Side-chain swaps in a nanobody against a SnoaL-like domain-containing protein

The target, a SnoaL-like domain-containing protein: MSERDKAWQPEDLTRLFVERVNARDAEGIAALYEPDAVMAYPPGSVTVGREAIHAFWAKVLPQLPPFEQEAPLPTLASGDIALTSTPPKDGAGARAQVVRRQPDGSWLRLIDQPEFTTPPA

The starting nanobody: EVQVVESGGGLVQPGGSLRLSCAASGFNGLFHMTKIAWYRQAPGNQHERVAIISPLGSTEYRDSVKGRFTISRDNAKNTGYLQMNSLKSEDTAVYYCATWWALPGYNDEESAYWGQGTQVTVSS

Structure prediction before any mutation:
């Protein structure tokens, strides 16, 4: 079996995420995250660690139709840390991830905010 | 299989109020991960979004209903609501509830689960 493609640029994480959702590959989705990464999802909760992120996506993927690819904003990078983001659209809040370059030159997500929302007043 | 059913429509005089309900099933305990929107369509017009609410309660409204309509959700009951106050004749339409996952690729009409519609008629 071939190794999965790695994210060689920060933006690759956004593309690979959608590809792996559409392939129903929960393990492959979790592999886009560092072992101790945090995902601020489901709303009002934080899913901590690659194993929990894997379990979340394994539960949710059978219910989802295919995703369309995102059009991310330009990446902001400082050394081995970058911010990737997707602008708000049609009632959806912006999305953002803090990502980190790994020793092999690939990138993984360490903080994932899948949607920013305005707090209730 | 996800299903969405609207209720609460009816005939009301100008200045009156109605509360629409959007009952969802089939989200398997994950309704809190959805967005809910209300759309309306009057005869001869294109449908238009009147309100949307995010999973955590953030809202947006069409300018023509702002201040009169309030969208809300009760995630424990898998239900969204549209409170419509100070109703005007131009609010007459079939109202539709749309729900979709608050995830990439689910943020538009093409990805939504739609109800059958409920008629709202504002007439003196």
């Amino acid at each position: 079996m071939s190794e999965r493609d790695k994210a060689w640029q920060p933006e690759d994480l956004t593309r690979l995420f959608v590809e792996r959702v559409n392939a129903r590959d929960a393990e492959g989705i979790a592999a886009l995250y560092e072992p101790d990464a945090v995902m601020a999802y489901p709303p009002g909760s934080v899913t901590v660690g690659r194993e929990a992120i894997h379990a979340f996506w394994a539960k949710v993927l059978p219910q989802l139709p295919p995703f369309e690819q995102e059009a991310p904003l330009p990446t902001l990078a400082s050394g081995d840390i970058a911010l990737t983001s997707t602008p708000p659209k049609d009632g959806a809040g912006a999305r953002a991830q803090v990502v980190r370059r790994q020793p092999d030159g690939s990138w993984l997500r360490l903080i994932d905010q899948p949607e920013f929302t305005t707090p209730p007043a | 299989e996800v299903q969405v059913v609207e209720s609460g429509g009816g005939l009301v005089q100008p200045g009156g109020s109605l509360r629409l309900s959007c009952a969802a099933s089939g989200f398997n305990g994950l309704f809190h991960m959805t967005k809910i929107a209300w759309y309306r369509q009057a005869p001869g017009n294109q449908h238009e979004r009147v309100a949307i609410i995010s999973p955590l309660g953030s809202t947006e409204y069409r300018d023509s209903v702002k201040g009169r309509f309030t969208i809300s959700r009760d995630n424990a009951k898998n239900t969204g609501y549209l409170q419509m106050n100070s109703l005007k004749s131009e609010d007459t339409a079939v109202y539709y509830c749309a729900t979709w996952w608050a995830l990439p690729g689910y943020n538009d009409e093409e990805s939504a689960y739609w109800g059958q519609g409920t008629q709202v008629t504002v007439s003196s």

The site on the target combines a helix carrying F56, W57, V60 and Q63, the following loop from L64 to E68, and a loop from Y41 to G44. Beside this largely hydrophobic surface lies a more polar region around A92, R95 and E115. The starting nanobody reaches the site with all three of its binding loops, CDR1, CDR2 and CDR3. Numbering runs sequentially along each chain, not by an antibody scheme.

Every structure here, and every gain, loss or tie, is computed rather than measured. Each mutant is made from and compared with the reference, meaning the best design so far.

1. Does S54N, in the nanobody's CDR2, improve binding to the target? No, it is predicted to be roughly neutral. Neither serine nor asparagine keeps a steady contact with the target, so exchanging these small polar residues appears to offer little to gain or lose. The starting design remains the reference.

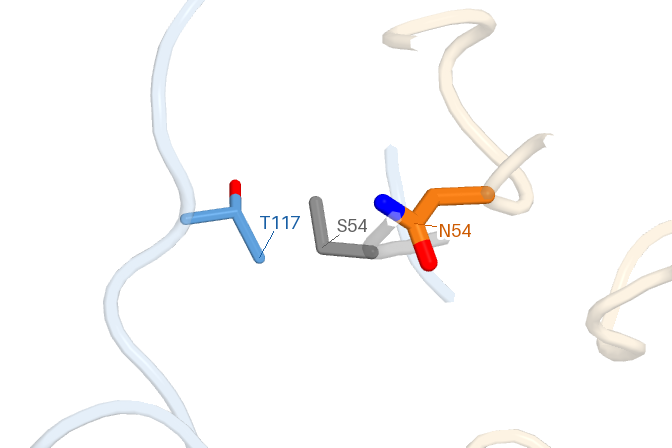
S54N near target T117, with the old side chain in gray, the new one in orange and the target in blue. Only one of the repeated predictions is pictured each time, with dashes for its possible hydrogen bonds; only those that persist from model to model count as bonds in the text.

2. Which binds more strongly, the CDR3 mutant Y113L or the reference? Neither; their predicted binding looks equivalent. The tyrosine only grazes target Q63, and leucine finds no lasting partner. Elsewhere, binder L56 picks up a contact with target G44, to no evident benefit. The swap is set aside.

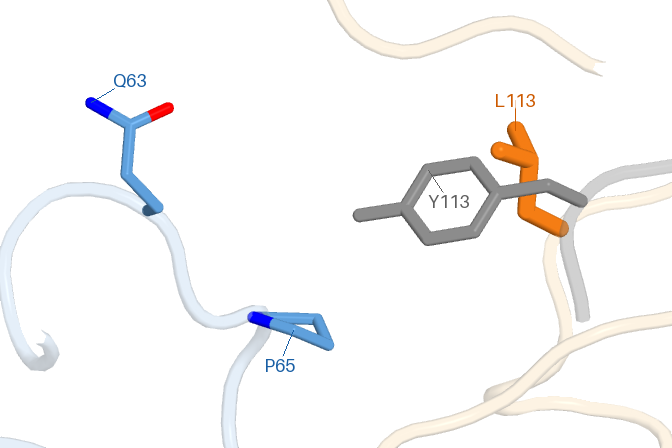
Y113L, shown with target Q63 and P65.

3. Does N28E, in CDR1, represent an improvement? No; computed binding is neither better nor worse. The asparagine hydrogen-bonds to target Q63, but the glutamate cannot be placed reliably, so it is unclear what, if anything, replaces that bond. N28 stays.

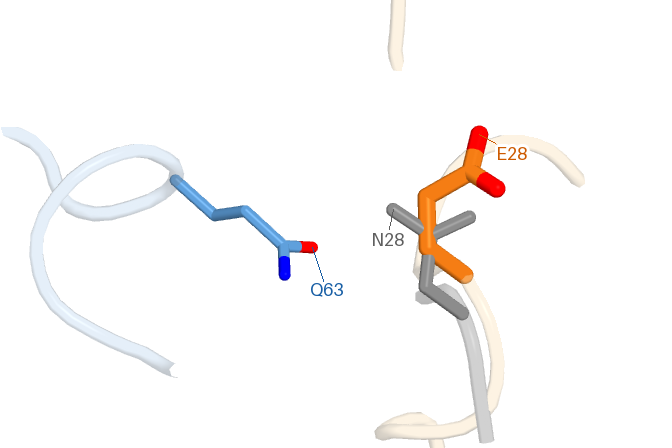
N28E, shown with target Q63.

4. What does L103I, in CDR3, do to affinity? It raises predicted affinity by a large margin. Leucine rests against target L64 and F67, whereas isoleucine keeps only F67. Around it, binder P104 gains target Y41, binder N107 gains target D90, and binder Y106 trades target F67 for E68. Isoleucine branches closer to the backbone and may seat the whole loop more favorably. This mutant becomes the reference.

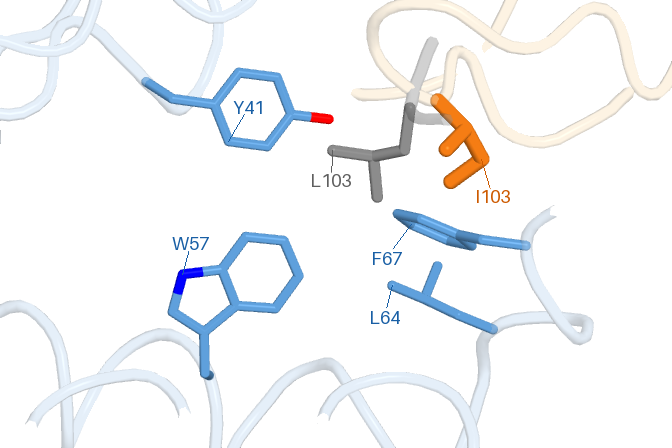
L103I, shown with target Y41, W57, L64 and F67.

5. Does W101I, also in CDR3, improve binding? Yes, it is predicted to. Both side chains lie against target Q63 and L64, though isoleucine gives up tryptophan's hydrogen bond to the Q63 backbone. The backbone of binder F27 now bonds to Q63, binder I103 reaches target Y41, and binder L56 meets target G44, while binder Y106 leaves target E68. A smaller hydrophobic residue may let its neighbors settle closer. W101I is carried forward.

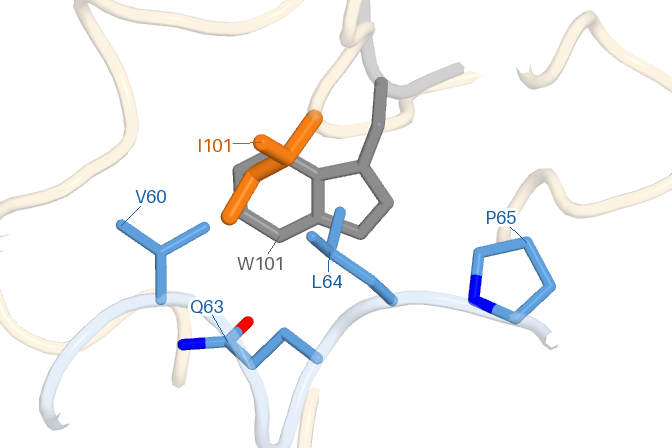
W101I, shown with target V60, Q63, L64 and P65.

6. How does G26Y, in CDR1, rank against the reference? The reference is expected to bind more strongly. Glycine just brushes target Q63, and tyrosine makes no stable contact. The ring may be awkward to accommodate, but the contacts do not establish a cause. G26 stays.

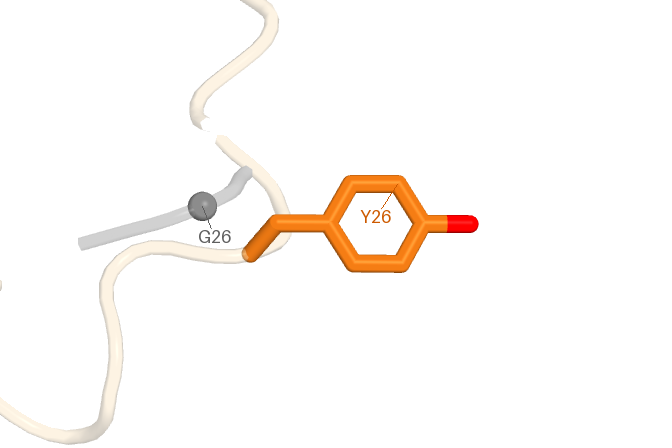
G26Y, with no target residue close enough to be drawn.

7. Is the CDR3 mutant P104R an improvement? Yes, modelled binding improves. Proline touches target Y41 and E115 and hydrogen-bonds through its backbone to target R95. Arginine keeps that bond and adds another from its backbone to Y41. Its side chain lies along target T86, A92, R95 and E115 and hydrogen-bonds to the backbone of target P87 and G93. Binder I103 also gains target F56 and V60, and binder L30 gains Q63, although binder M33 and A102 lose Y41 and binder I101 loses Q63. The gains seem to outweigh both these losses and the nearby positive charge of R95. R104 joins the reference.

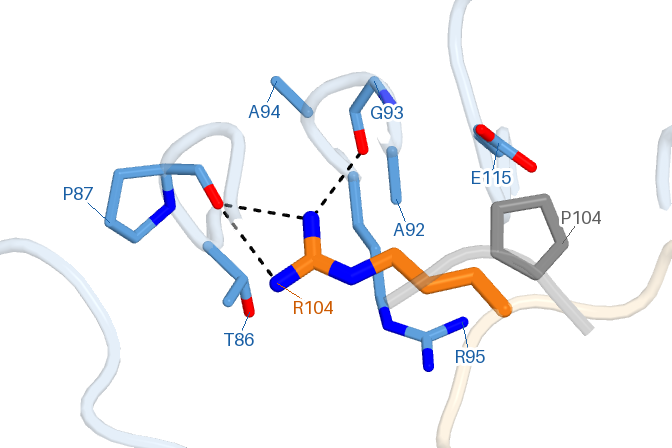
P104R, shown with target T86, P87, A92, G93, R95 and E115.

8. What does G26I do to affinity? It leaves predicted affinity about the same. Like glycine, isoleucine only skims target Q63. The position therefore tolerates a side chain, although neither of those tried adds a useful contact. The reference keeps G26.

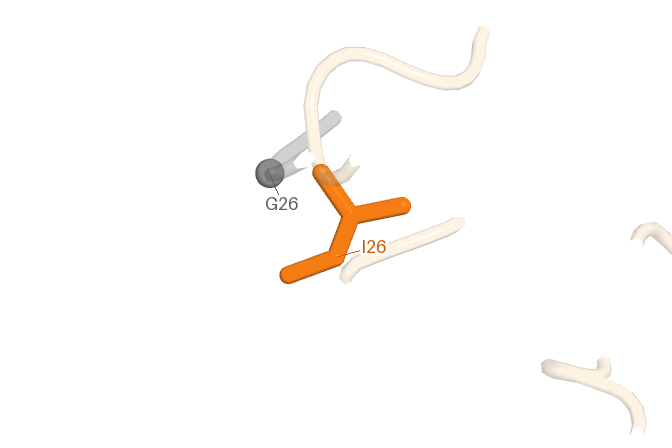
G26I, with no target residue near enough to appear.

9. Does R104W improve binding? No, it makes predicted binding worse. Tryptophan stays against target R95 and E115 and also contacts F17, Y41, W57 and P114, but the hydrogen bonds made by R104 disappear. Binder I103 loses target F56 and V60, and binder L56 loses target G44, while binder Y106 gains a bond to the backbone of target E68. Broad aromatic packing apparently cannot make up for the lost polar anchoring. R104 stays.

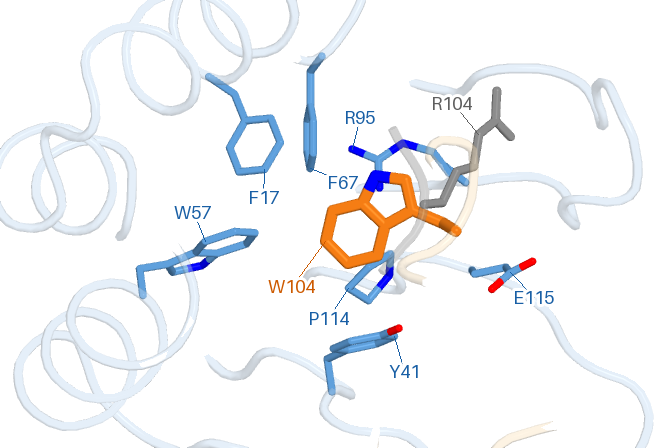
R104W, shown with target F17, Y41, W57, R95, P114 and E115.

10. Which binds more strongly, R104T or the reference? The reference does, by a wide computed margin. Threonine keeps the backbone bond to target R95, touches A92 and E115, and hydrogen-bonds to E115, but the bonds to target P87 and G93 are gone. Binder M33, I101 and A102 recover their earlier contacts, yet binder I103 loses target F56 and V60, and binder G105 loses its backbone bond to target E68. Arginine's reach probably helps hold the neighboring residues in place, and it is retained.

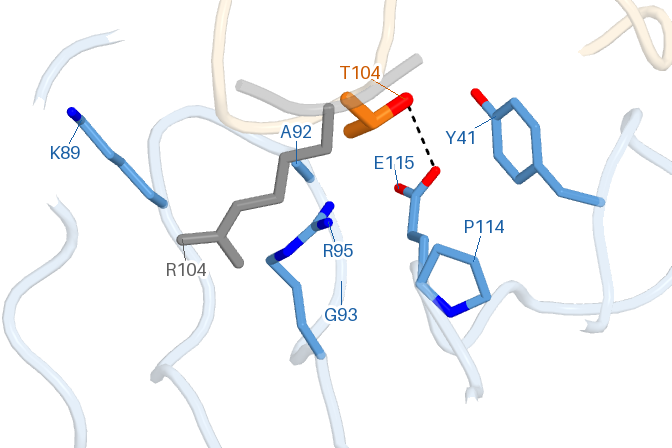
R104T, shown with target Y41, A92, G93, R95 and E115.

11. Does Y113N, in CDR3, represent an improvement? Yes, a predicted improvement. The tyrosine's faint contact with target Q63 goes, and asparagine makes no steady contact in its place. Leucine had the same effect on that contact in an earlier reference and was neutral, so the contacts do not explain this gain. N113 is carried forward.

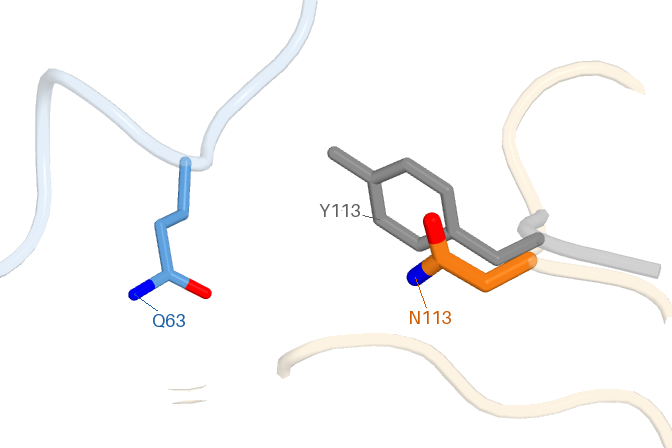
Y113N, shown with target Q63.

12. What does S58D, in CDR2, do to affinity? It leaves computed affinity essentially unchanged. Serine lightly touches target T118 and P120. Aspartate sits more firmly against P120, but binder P55 loses target P43, and the two changes may cancel. S58 stays.

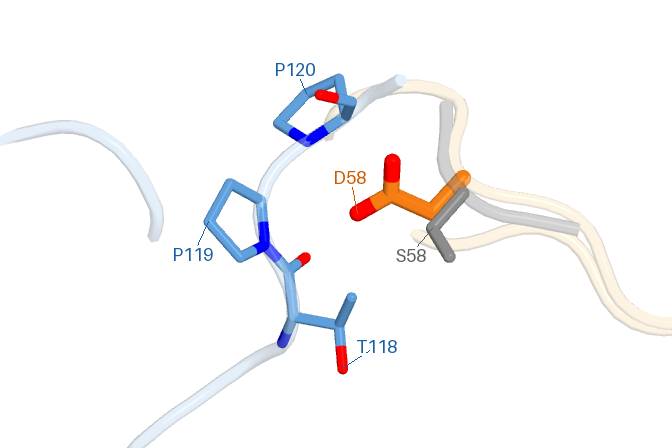
S58D, shown with target T118, P119 and P120.

13. Does G105L, in CDR3, improve binding? No, binding is predicted to be far worse. Glycine forms a backbone-to-backbone hydrogen bond with target E68, which leucine exchanges for contacts with target P65 and F67. Binder Y106 shifts off target L64 and P65 onto E68, and binder I103 loses target V60. Having no side chain probably lets glycine bring the two backbones together while leaving room for Y106. G105 stays.

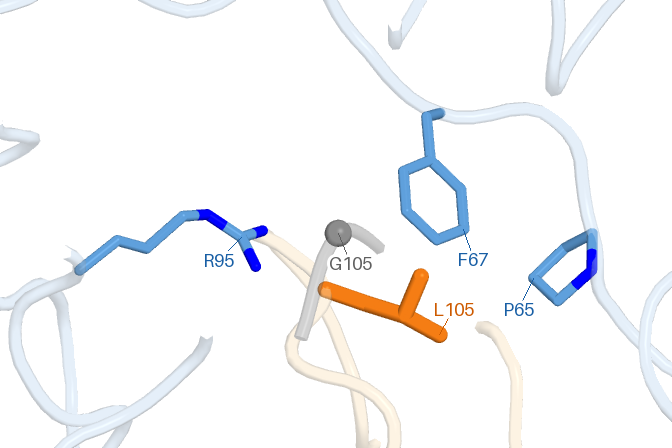
G105L, shown with target P65, F67 and R95.

14. How does M33D, in CDR1, rank against the reference? The reference is predicted to bind more strongly. Methionine nestles against target P42, F56 and V60, whereas aspartate scarcely reaches P42. A short, charged side chain is costly to remove from water and is likely a poor match for this hydrophobic patch. M33 stays.

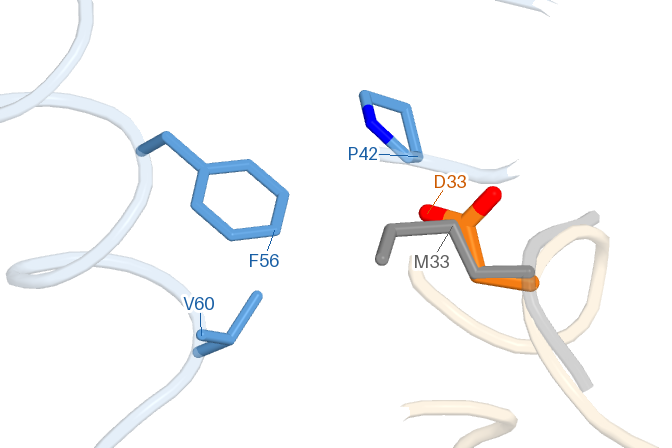
M33D, shown with target P42, F56 and V60.

15. Is the CDR3 mutant Y106G an improvement? No, it is a predicted regression. Tyrosine covers target L64, P65 and F67, while glycine makes only glancing contact with the last two. Binder I103 also loses F67, binder S111 loses P65, and binder G105 loses its bond to target E68. The ring appears both to supply packing and to brace the loop, and Y106 stays.

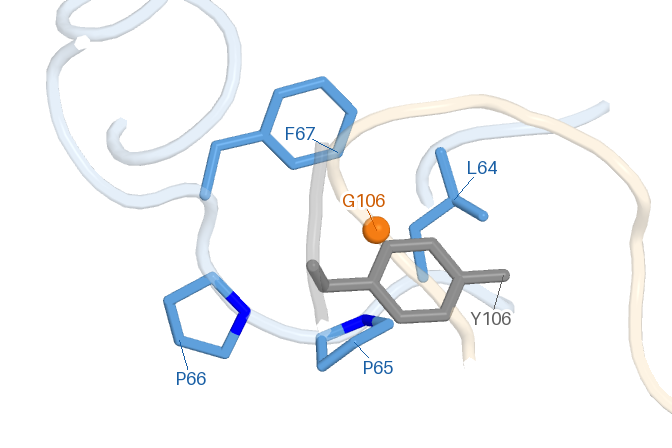
Y106G, shown with target L64, P65, P66 and F67.

The best design overall carries W101I, L103I, P104R and Y113N: EVQVVESGGGLVQPGGSLRLSCAASGFNGLFHMTKIAWYRQAPGNQHERVAIISPLGSTEYRDSVKGRFTISRDNAKNTGYLQMNSLKSEDTAVYYCATWIAIRGYNDEESANWGQGTQVTVSS

It is predicted to bind far better than the starting nanobody, and its interface is modelled with confidence.

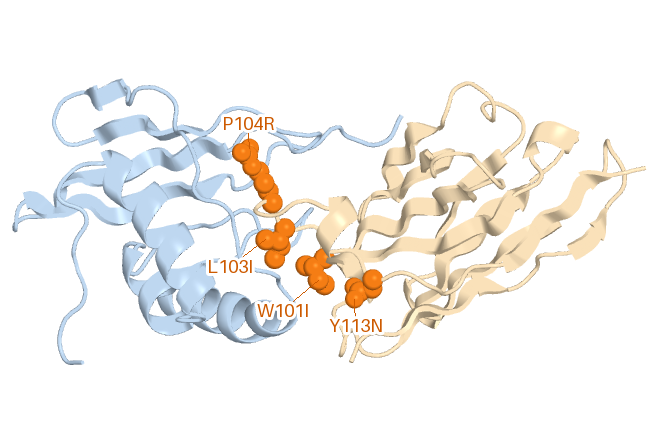
The final complex, with the target in pale blue, the binder in pale orange and the side chains that differ from the start as orange spheres.

Against this target, the predictions favor an interface carried mainly by CDR3, with closely fitting hydrophobic residues on the nonpolar surface. Isoleucine at binder position 101 meets target L64, and isoleucine at 103 contacts target Y41, F56, W57, V60, L64 and F67. Tyrosine at 106 covers target L64, P65 and F67. In CDR1, the long nonpolar side chain of M33 spans target P42, F56 and V60, with binder F27 and L30 adding contacts along the helix. In CDR2, P55 and L56 rest on target P43.

On the polar side, the predictions favor hydrogen bonds to the target's backbone: arginine at 104 to reach P87 and G93, and glycine at 105 to pair with E68. They also prefer asparagine at 113, for no clear structural reason, and are indifferent to the swaps tried at 28, 54 and 58. They argue most strongly against shortening 104 to threonine or crowding 105 with leucine, and also against tryptophan at 101 or 104, tyrosine at 26, aspartate at 33 and glycine at 106.